# A nanobody against DNA-deoxyinosine glycosylase

The surface this nanobody covered was mostly loop, edged by helices and a strand, on a DNA-deoxyinosine glycosylase from an unclassified Hydrogenophaga. All structures and binding effects here were computed estimates, not measurements.

Target: MSRLLGLAPVLDAHTRVLVLGSFPGAASLRARQYYGHPQNHFWKILGALWQLPLPAMAYAERVAVLHERGLGVWDVYGACEREGSLDANIRNAEVNDFAWVQRSCPRLEAIAHNGGESFRHAKHTEQLGVPVYKLPSTSPANASWSFDRKFAAWSEVLMRHTGV

Starting nanobody: QVQLQESGGGLVQPGGSLTLSCAASGYTIIFLYMGWFRQAPGKENEGVAAIEGGGSITTYADSVKGRFTISRDNAKDTVYLRMNSLKPEDTAIYYCASTNSLILESGSADYWGQGTQVTVSS

Predicted starting complex, target first:
Amino acid sequence: MSRLLGLAPVLDAHTRVLVLGSFPGAASLRARQYYGHPQNHFWKILGALWQLPLPAMAYAERVAVLHERGLGVWDVYGACEREGSLDANIRNAEVNDFAWVQRSCPRLEAIAHNGGESFRHAKHTEQLGVPVYKLPSTSPANASWSFDRKFAAWSEVLMRHTGV
Amino acid sequence: QVQLQESGGGLVQPGGSLTLSCAASGYTIIFLYMGWFRQAPGKENEGVAAIEGGGSITTYADSVKGRFTISRDNAKDTVYLRMNSLKPEDTAIYYCASTNSLILESGSADYWGQGTQVTVSS
Repeated sequence: MSRLLGLAPVLDAHTRVLVLGSFPGAASLRARQYYGHPQNHFWKILGALWQLPLPAMAYAERVAVLHERGLGVWDVYGACEREGSLDANIRNAEVNDFAWVQRSCPRLEAIAHNGGESFRHAKHTEQLGVPVYKLPSTSPANASWSFDRKFAAWSEVLMRHTGV
Repeated sequence: QVQLQESGGGLVQPGGSLTLSCAASGYTIIFLYMGWFRQAPGKENEGVAAIEGGGSITTYADSVKGRFTISRDNAKDTVYLRMNSLKPEDTAIYYCASTNSLILESGSADYWGQGTQVTVSS
């Protein structure tokens, strides 16, 4: 029906790890903020990893921390049609072009796909010449993983590459 | 930090064409989504077109779709708006902006240019 449009990446020339979701959820689109749903574990995981109160911080401050720590955030889909917020309802998706990231982010060390829908596109991101990881989804829809399991998986990858 | 400067506005007759340019300095625009917005006398600011960092995904307001084309040249840090088949209703101050999404809402814009006047009169 109507075309939904994603969010601009949080990236710069110093980015070491790029995290890719599938497409922003409804709460994130309304707020124009990555991982805006209060039950999404993304910011909680990073807060615990970096010992910062990220979930309580203003979004602009959280973005500044991402840049400082060399963590980028984007999604694999730049546009799609969707009813609700579930990945299963995504239709007619337009995949973002990732080739320019290699040229523009010379310190890039890894791509981390946040969840399975994002990871379906690993063939495109593997062409960037860095390790590509699949991480457990931070979405509240991922009920099969406890916070502790998600944190352990995310920490292992991020600590290896974010010597930030 | 990014500074945006529009150019290319002017007076044109209905049916005419103009191309607006937006030169960026102080930051490379490849990391930025970019858009054109306009404000006509007595009206609110409205989104016209937006383009993602690599240039492959664009969006347009319904009122300009098919007539206007947004493009970017990242090597020159420049964004363009080619406007064809101009109508009196297109008369406005046109602003270049960086945005946090391709949604054509002024609230999504972070940095704004000064604006350039486009006047379409019979």

Numbering runs sequentially along each chain, without an antibody scheme. Initially, the binder's CDR1 loop lay against the target's Leu7 to Asp12 stretch and helical Trp100, CDR2 reached Leu5 and Gly78, and CDR3 met Leu5, Leu7, Ala8 and Arg32. Each trial made one mutation in the baseline, the best binder so far.

## Trial 1: Thr99 to Ser

Thr99 to Ser in CDR3 left predicted affinity far lower. Threonine had only grazed the target's Ala8, yet without its methyl group no reliable complex emerged. Its bulk may have supported the loop.

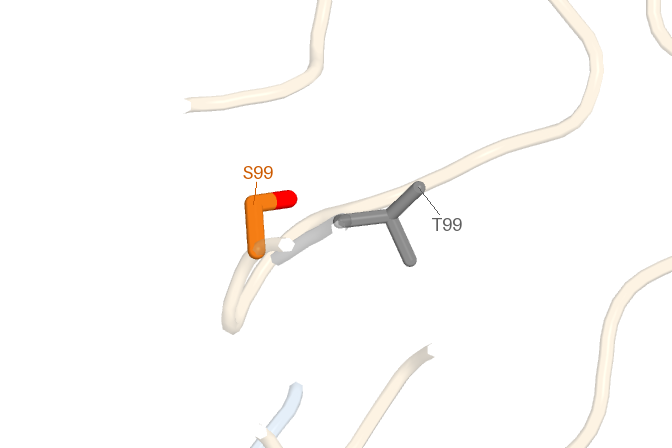
Thr99 to Ser overlaid on the earlier pose, old side chain gray and new orange, with no target residue (blue in other close-ups) near enough to draw. Each close-up shows one of several predicted models, with close polar atoms joined by dashes; the text goes by what most predictions agree on, which may be fewer bonds.

## Trial 2: Gly53 to Pro

The Gly53 to Pro variant underperformed the baseline in predicted binding. This CDR2 glycine had no consistent target contact, and the variant's placement was uncertain. Proline restricts the backbone, perhaps excluding a shape that glycine allowed.

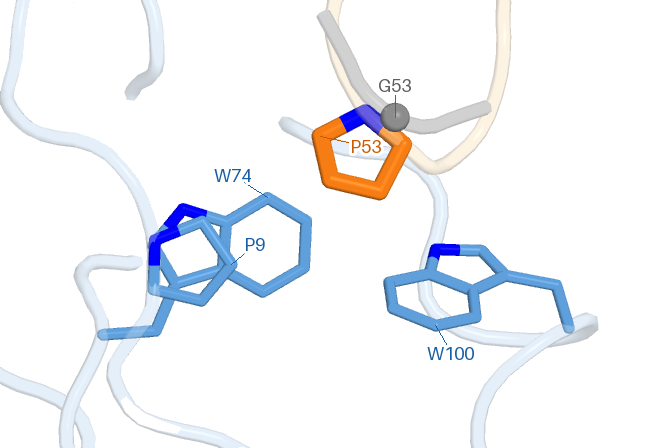
Gly53 to Pro, with the target's Pro9, Trp74 and Trp100.

## Trial 3: Ile103 to Val

Changing Ile103 to Val in CDR3 tightened the modelled hold. Both side chains rested against the target's Leu5, while the binder's Ser108 eased away from Arg32. Valine, one carbon smaller, may have fitted more comfortably, though the contacts gave no clear explanation. Val103 joined the baseline.

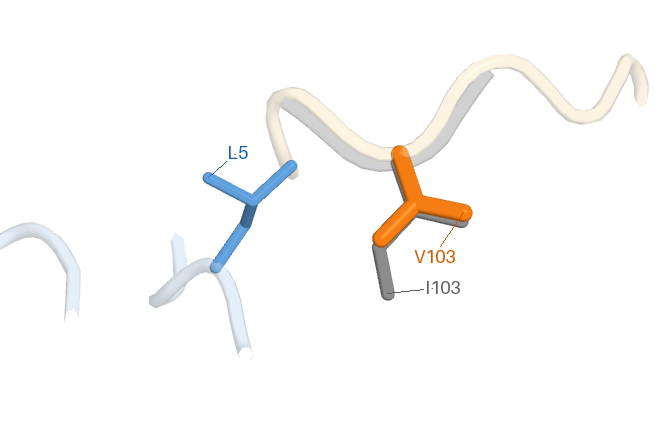
Ile103 to Val, with the target's Leu5.

## Trial 4: Gly53 to Pro

Gly53 to Pro, now alongside Val103, probably cost a great deal of affinity, by the prediction. Proline added contact with the target's Pro9 and Trp100, and the binder's Ile57 reached Glu94. However, the binder's Ile30 left Trp100, Ser101 left Leu7, and Tyr33 lost its hydrogen bond to Trp74. The new contacts apparently displaced better ones.

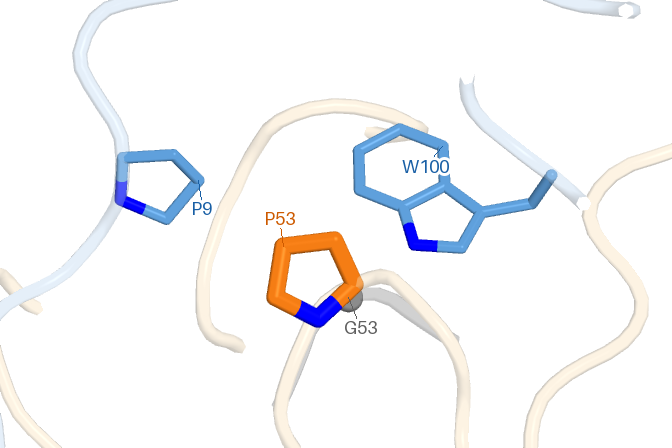
Gly53 to Pro, with the target's Pro9 and Trp100.

## Trial 5: Tyr33 to Ala

The model put affinity far lower with Tyr33 to Ala in CDR1. Tyrosine had covered the target's Leu7, Ala8 and Pro9 and hydrogen-bonded to Trp74. Alanine has neither ring nor hydroxyl, and the variant could not be placed reliably.

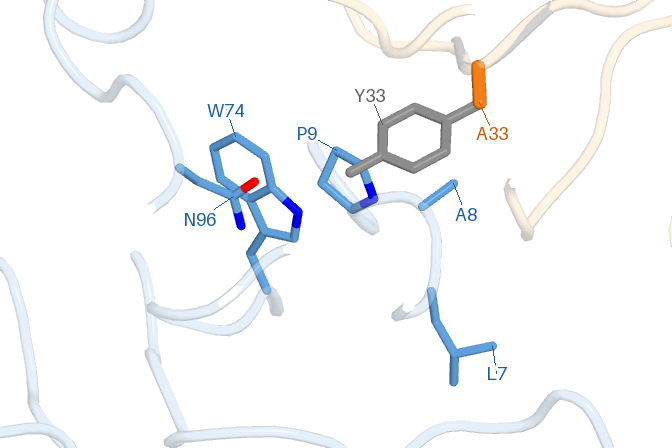
Tyr33 to Ala overlaid on the earlier pose, with the target's Leu7, Ala8, Pro9, Trp74 and Asn96.

## Trial 6: Ile30 to Ala

With Ile30 to Ala in CDR1, predicted binding fell far short of the baseline. Isoleucine had leaned on the target's Trp100, whereas alanine only brushed it and Ser104. A lone methyl presumably covered too little of the broad ring.

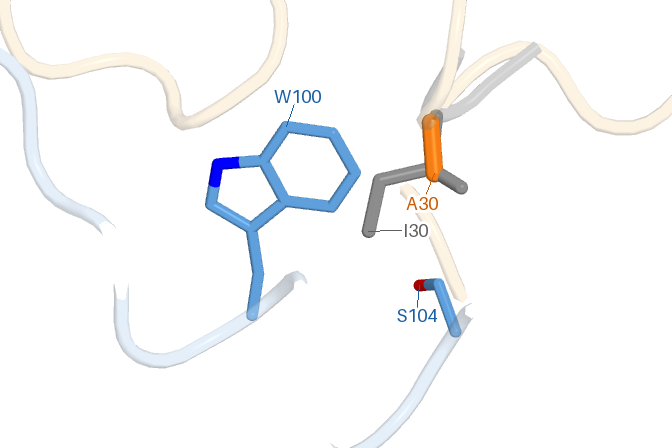
Ile30 to Ala, with the target's Trp100 and Ser104.

## Trial 7: Glu105 to Gln

Glu105 to Gln in CDR3 loosened the computed hold. A salt bridge to the target's Arg32 became a hydrogen bond, and the binder's Phe31 lost contact with Ala13. Glutamine keeps roughly the same shape, so the charge probably mattered.

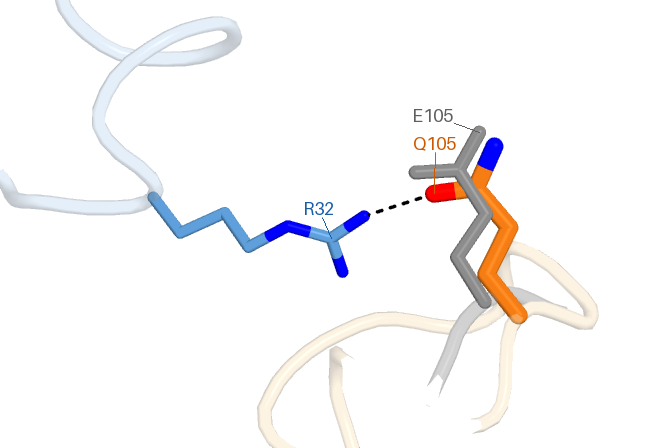
Glu105 to Gln, with the target's Arg32.

## Trial 8: Thr58 to Val

Thr58 to Val in CDR2 probably made no real difference to predicted affinity. Both side chains merely skimmed the target's Arg3, so trading hydroxyl for methyl had little to disturb. Thr58 stayed.

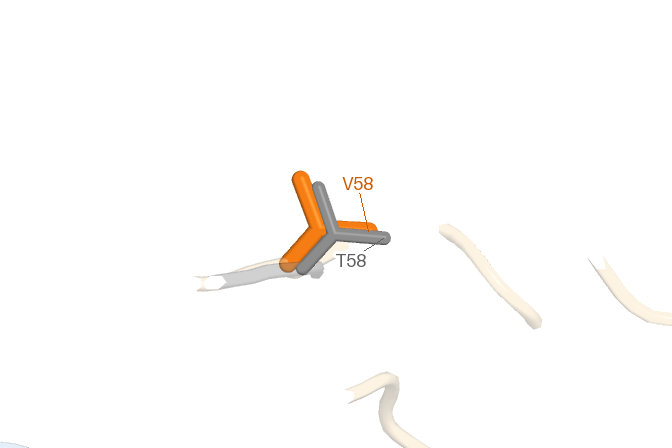
Thr58 to Val, with no target residue near enough to draw.

## Trial 9: Ser108 to Asp

The model suggested that Ser108 to Asp in CDR3 lowered affinity. Serine had hardly reached the target's Arg32, while aspartate pressed against it and formed a salt bridge. But the binder's Asn100 lost contact with Arg32, Ser101 with Leu7, and Phe31 with Ala13. The extra charge pair apparently did not repay those losses.

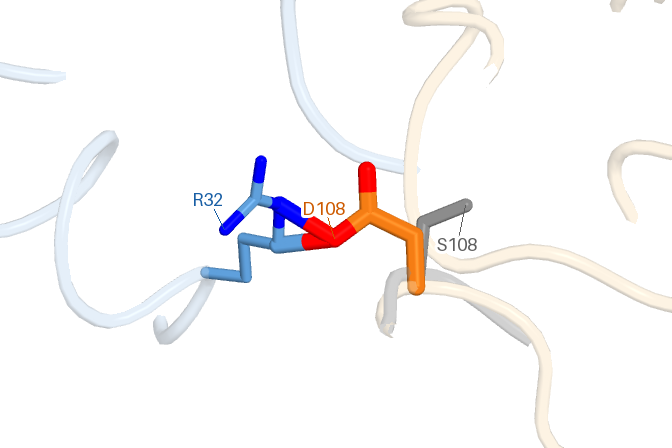
Ser108 to Asp, with the target's Arg32.

## Trial 10: Phe31 to Tyr

The Phe31 to Tyr variant in CDR1 badly underperformed the baseline in predicted binding. Phenylalanine had nestled among the target's Leu11, Asp12, Ala13, Trp100, Ser104 and Cys105. With tyrosine, no dependable arrangement appeared, suggesting that this pocket could not accommodate a polar hydroxyl.

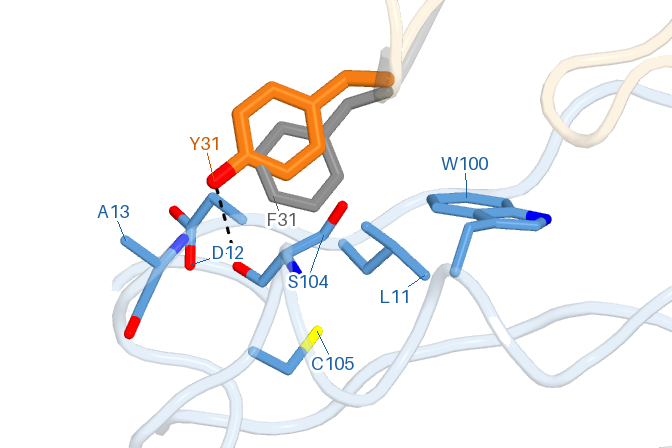
Phe31 to Tyr, with the target's Leu11, Asp12, Ala13, Trp100, Ser104 and Cys105.

## Trial 11: Thr99 to Leu

Changing Thr99 to Leu made the modelled hold tighter. Like threonine, leucine only grazed the target's Ala8, but the binder's Ser108 gained a hydrogen bond to Arg32. Taken with the serine result, this suggested that nonpolar bulk here helped position CDR3. Leu99 was carried forward with Val103.

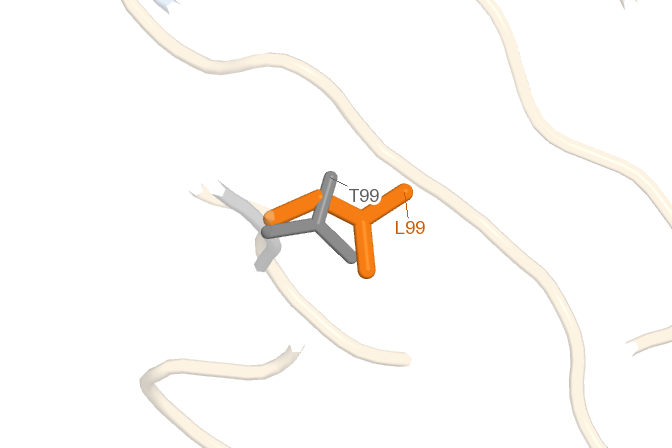
Thr99 to Leu, with no target residue near enough to draw.

## Trial 12: Gly53 to Pro

Gly53 to Pro, now with Leu99 present, brought a large predicted loss. Proline again met the target's Pro9 and Trp100, and the binder's Tyr33 gained a hydrogen bond to Leu7's backbone. The binder's Thr58 lost a backbone hydrogen bond to Arg3, and Ile30 again left Trp100, a recurring loss that may explain the penalty.

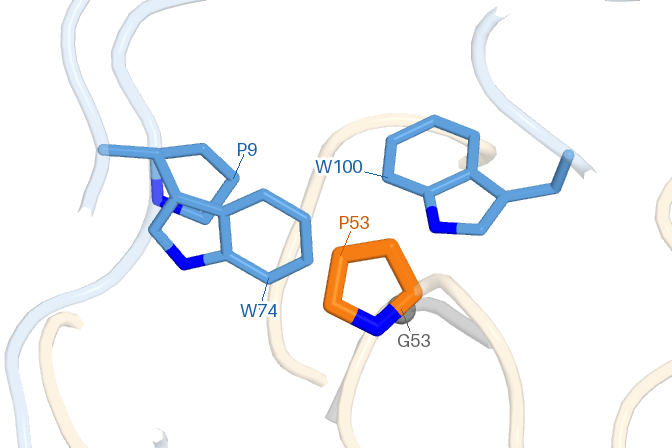
Gly53 to Pro, with the target's Pro9, Trp74 and Trp100.

## Trial 13: Phe31 to Arg

Phe31 to Arg left computed affinity far lower. Of the pocket contacts, arginine kept only the target's Trp100, and it brought positive charge near the target's Arg103. Poor filling and repulsion probably both contributed.

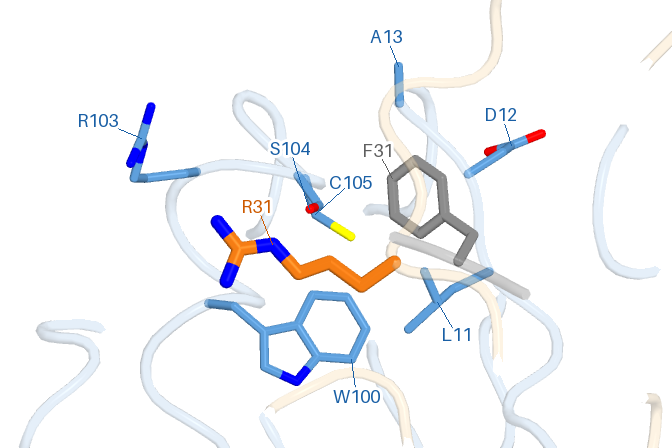
Phe31 to Arg, with the target's Leu11, Asp12, Ala13, Trp100, Arg103, Ser104 and Cys105.

## Trial 14: Tyr33 to Asp

The Tyr33 to Asp variant trailed far behind the baseline in predicted binding. As with alanine, no trustworthy complex emerged. A short, charged side chain was presumably a poor cover for the target's nonpolar Leu7, Ala8 and Pro9.

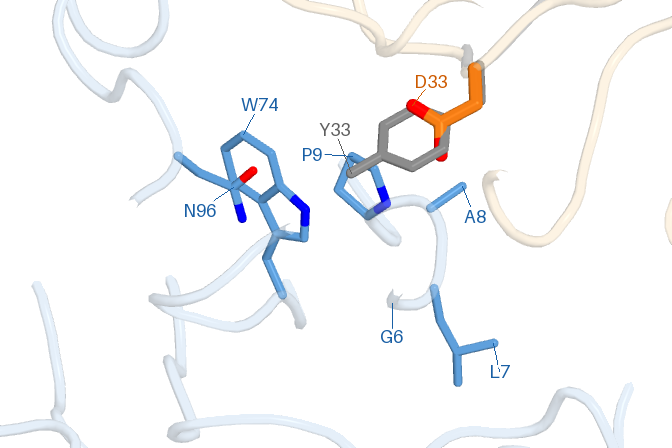
Tyr33 to Asp overlaid on the earlier pose, with the target's Gly6 through Pro9, Trp74 and Asn96.

## Trial 15: Tyr33 to Phe

Tyr33 to Phe loosened the modelled hold. The ring still covered the target's Leu7, Ala8 and Pro9, but the hydrogen bond to Trp74 went with the hydroxyl. The penalty was milder than for alanine or aspartate, suggesting that the ring did much of the work.

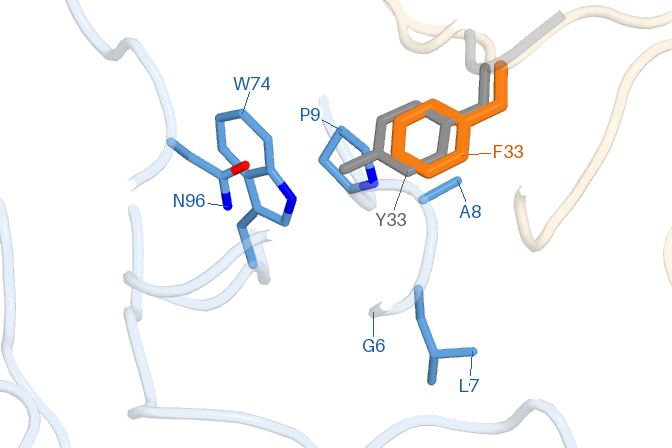
Tyr33 to Phe, with the target's Gly6 through Pro9, Trp74 and Asn96.

## Trial 16: Ile30 to Ala

Ile30 to Ala, retried with Leu99 present, meant a large predicted drop in affinity. Firm contact with the target's Trp100 again dwindled to a light touch on it and Ser104, reinforcing the case for bulk here.

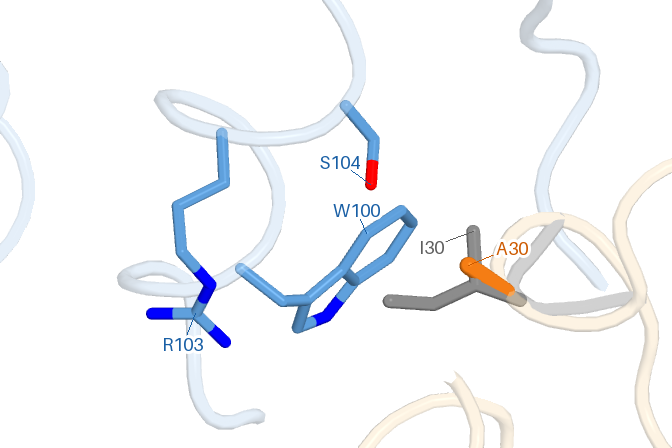
Ile30 to Ala, with the target's Trp100, Arg103 and Ser104.

## Trial 17: Gly107 to Asp

The model left affinity about where it was with Gly107 to Asp in CDR3. Both residues only skirted the target's Arg32, and the added charge formed no salt bridge. Gly107 stayed.

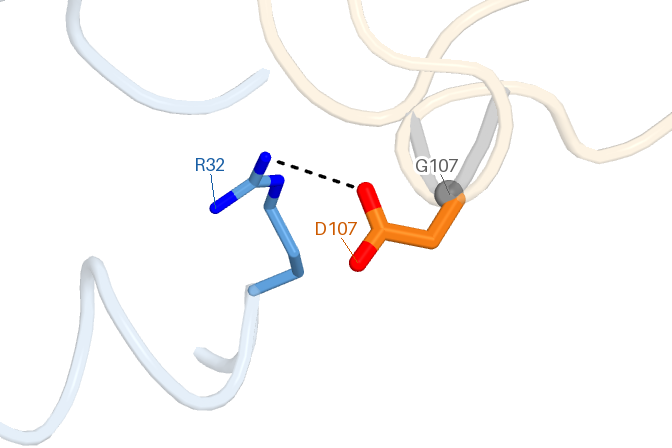
Gly107 to Asp, with the target's Arg32.

## Trial 18: Gly54 to Pro

The Gly54 to Pro variant in CDR2 outperformed the baseline in predicted binding. Proline settled against the target's Trp100, which glycine had scarcely reached, and the binder's Gly107 gained a backbone hydrogen bond to Arg32. The binder's Tyr33 lost its Leu7 contact and Trp74 hydrogen bond, and Ile57 left Gly78. Unlike proline at position 53, this one spared Ile30's contact, so fuller coverage of Trp100 may have outweighed the losses. Pro54 was kept.

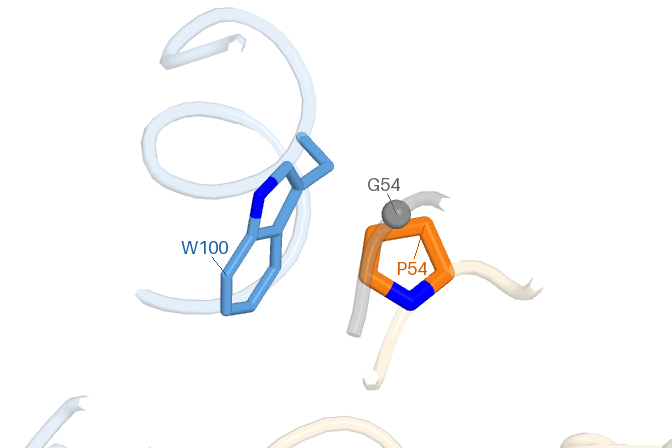
Gly54 to Pro, with the target's Trp100.

## The resulting design

The best design combined Ile103 to Val, Thr99 to Leu and Gly54 to Pro. Its interface was modelled with confidence, and its predicted binding far exceeded the starting nanobody's.

Final nanobody: QVQLQESGGGLVQPGGSLTLSCAASGYTIIFLYMGWFRQAPGKENEGVAAIEGPGSITTYADSVKGRFTISRDNAKDTVYLRMNSLKPEDTAIYYCASLNSLVLESGSADYWGQGTQVTVSS

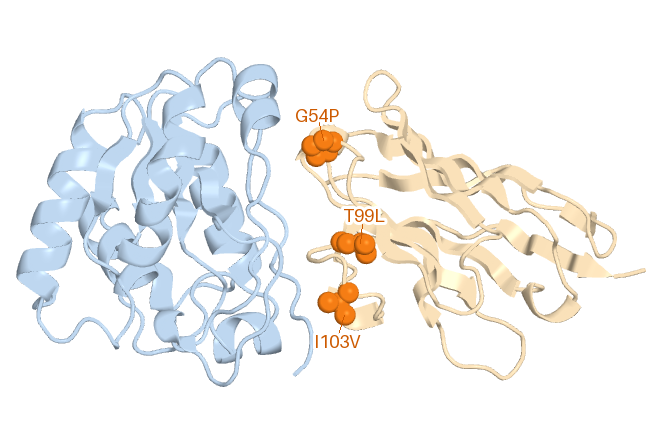
The final complex, target pale blue and binder pale orange, with side chains that differ from the start as orange spheres.

## What this target wants

The predictions favored nonpolar coverage around the target's Trp100, with the binder's Phe31 filling the pocket and Ile30 and Pro54 against the ring. They preferred tyrosine at binder position 33, over the target's Ala8 and Pro9, although its hydrogen bond to Trp74 proved dispensable. In CDR3, they favored valine at 103 against Leu5, bulky leucine at 99, and negatively charged Glu105 opposite Arg32. Hydrogen bonds from the binder's Tyr27 to Leu11's backbone, Asn100's backbone to Ala8's, and Gly107's backbone to Arg32 completed the interface.

In the binder, the predictions argued against shrinking positions 30, 33 or 99, a hydroxyl or positive charge at 31, proline at 53, and aspartate at 108. Added contacts tended to help only when Ile30 and Phe31 kept theirs.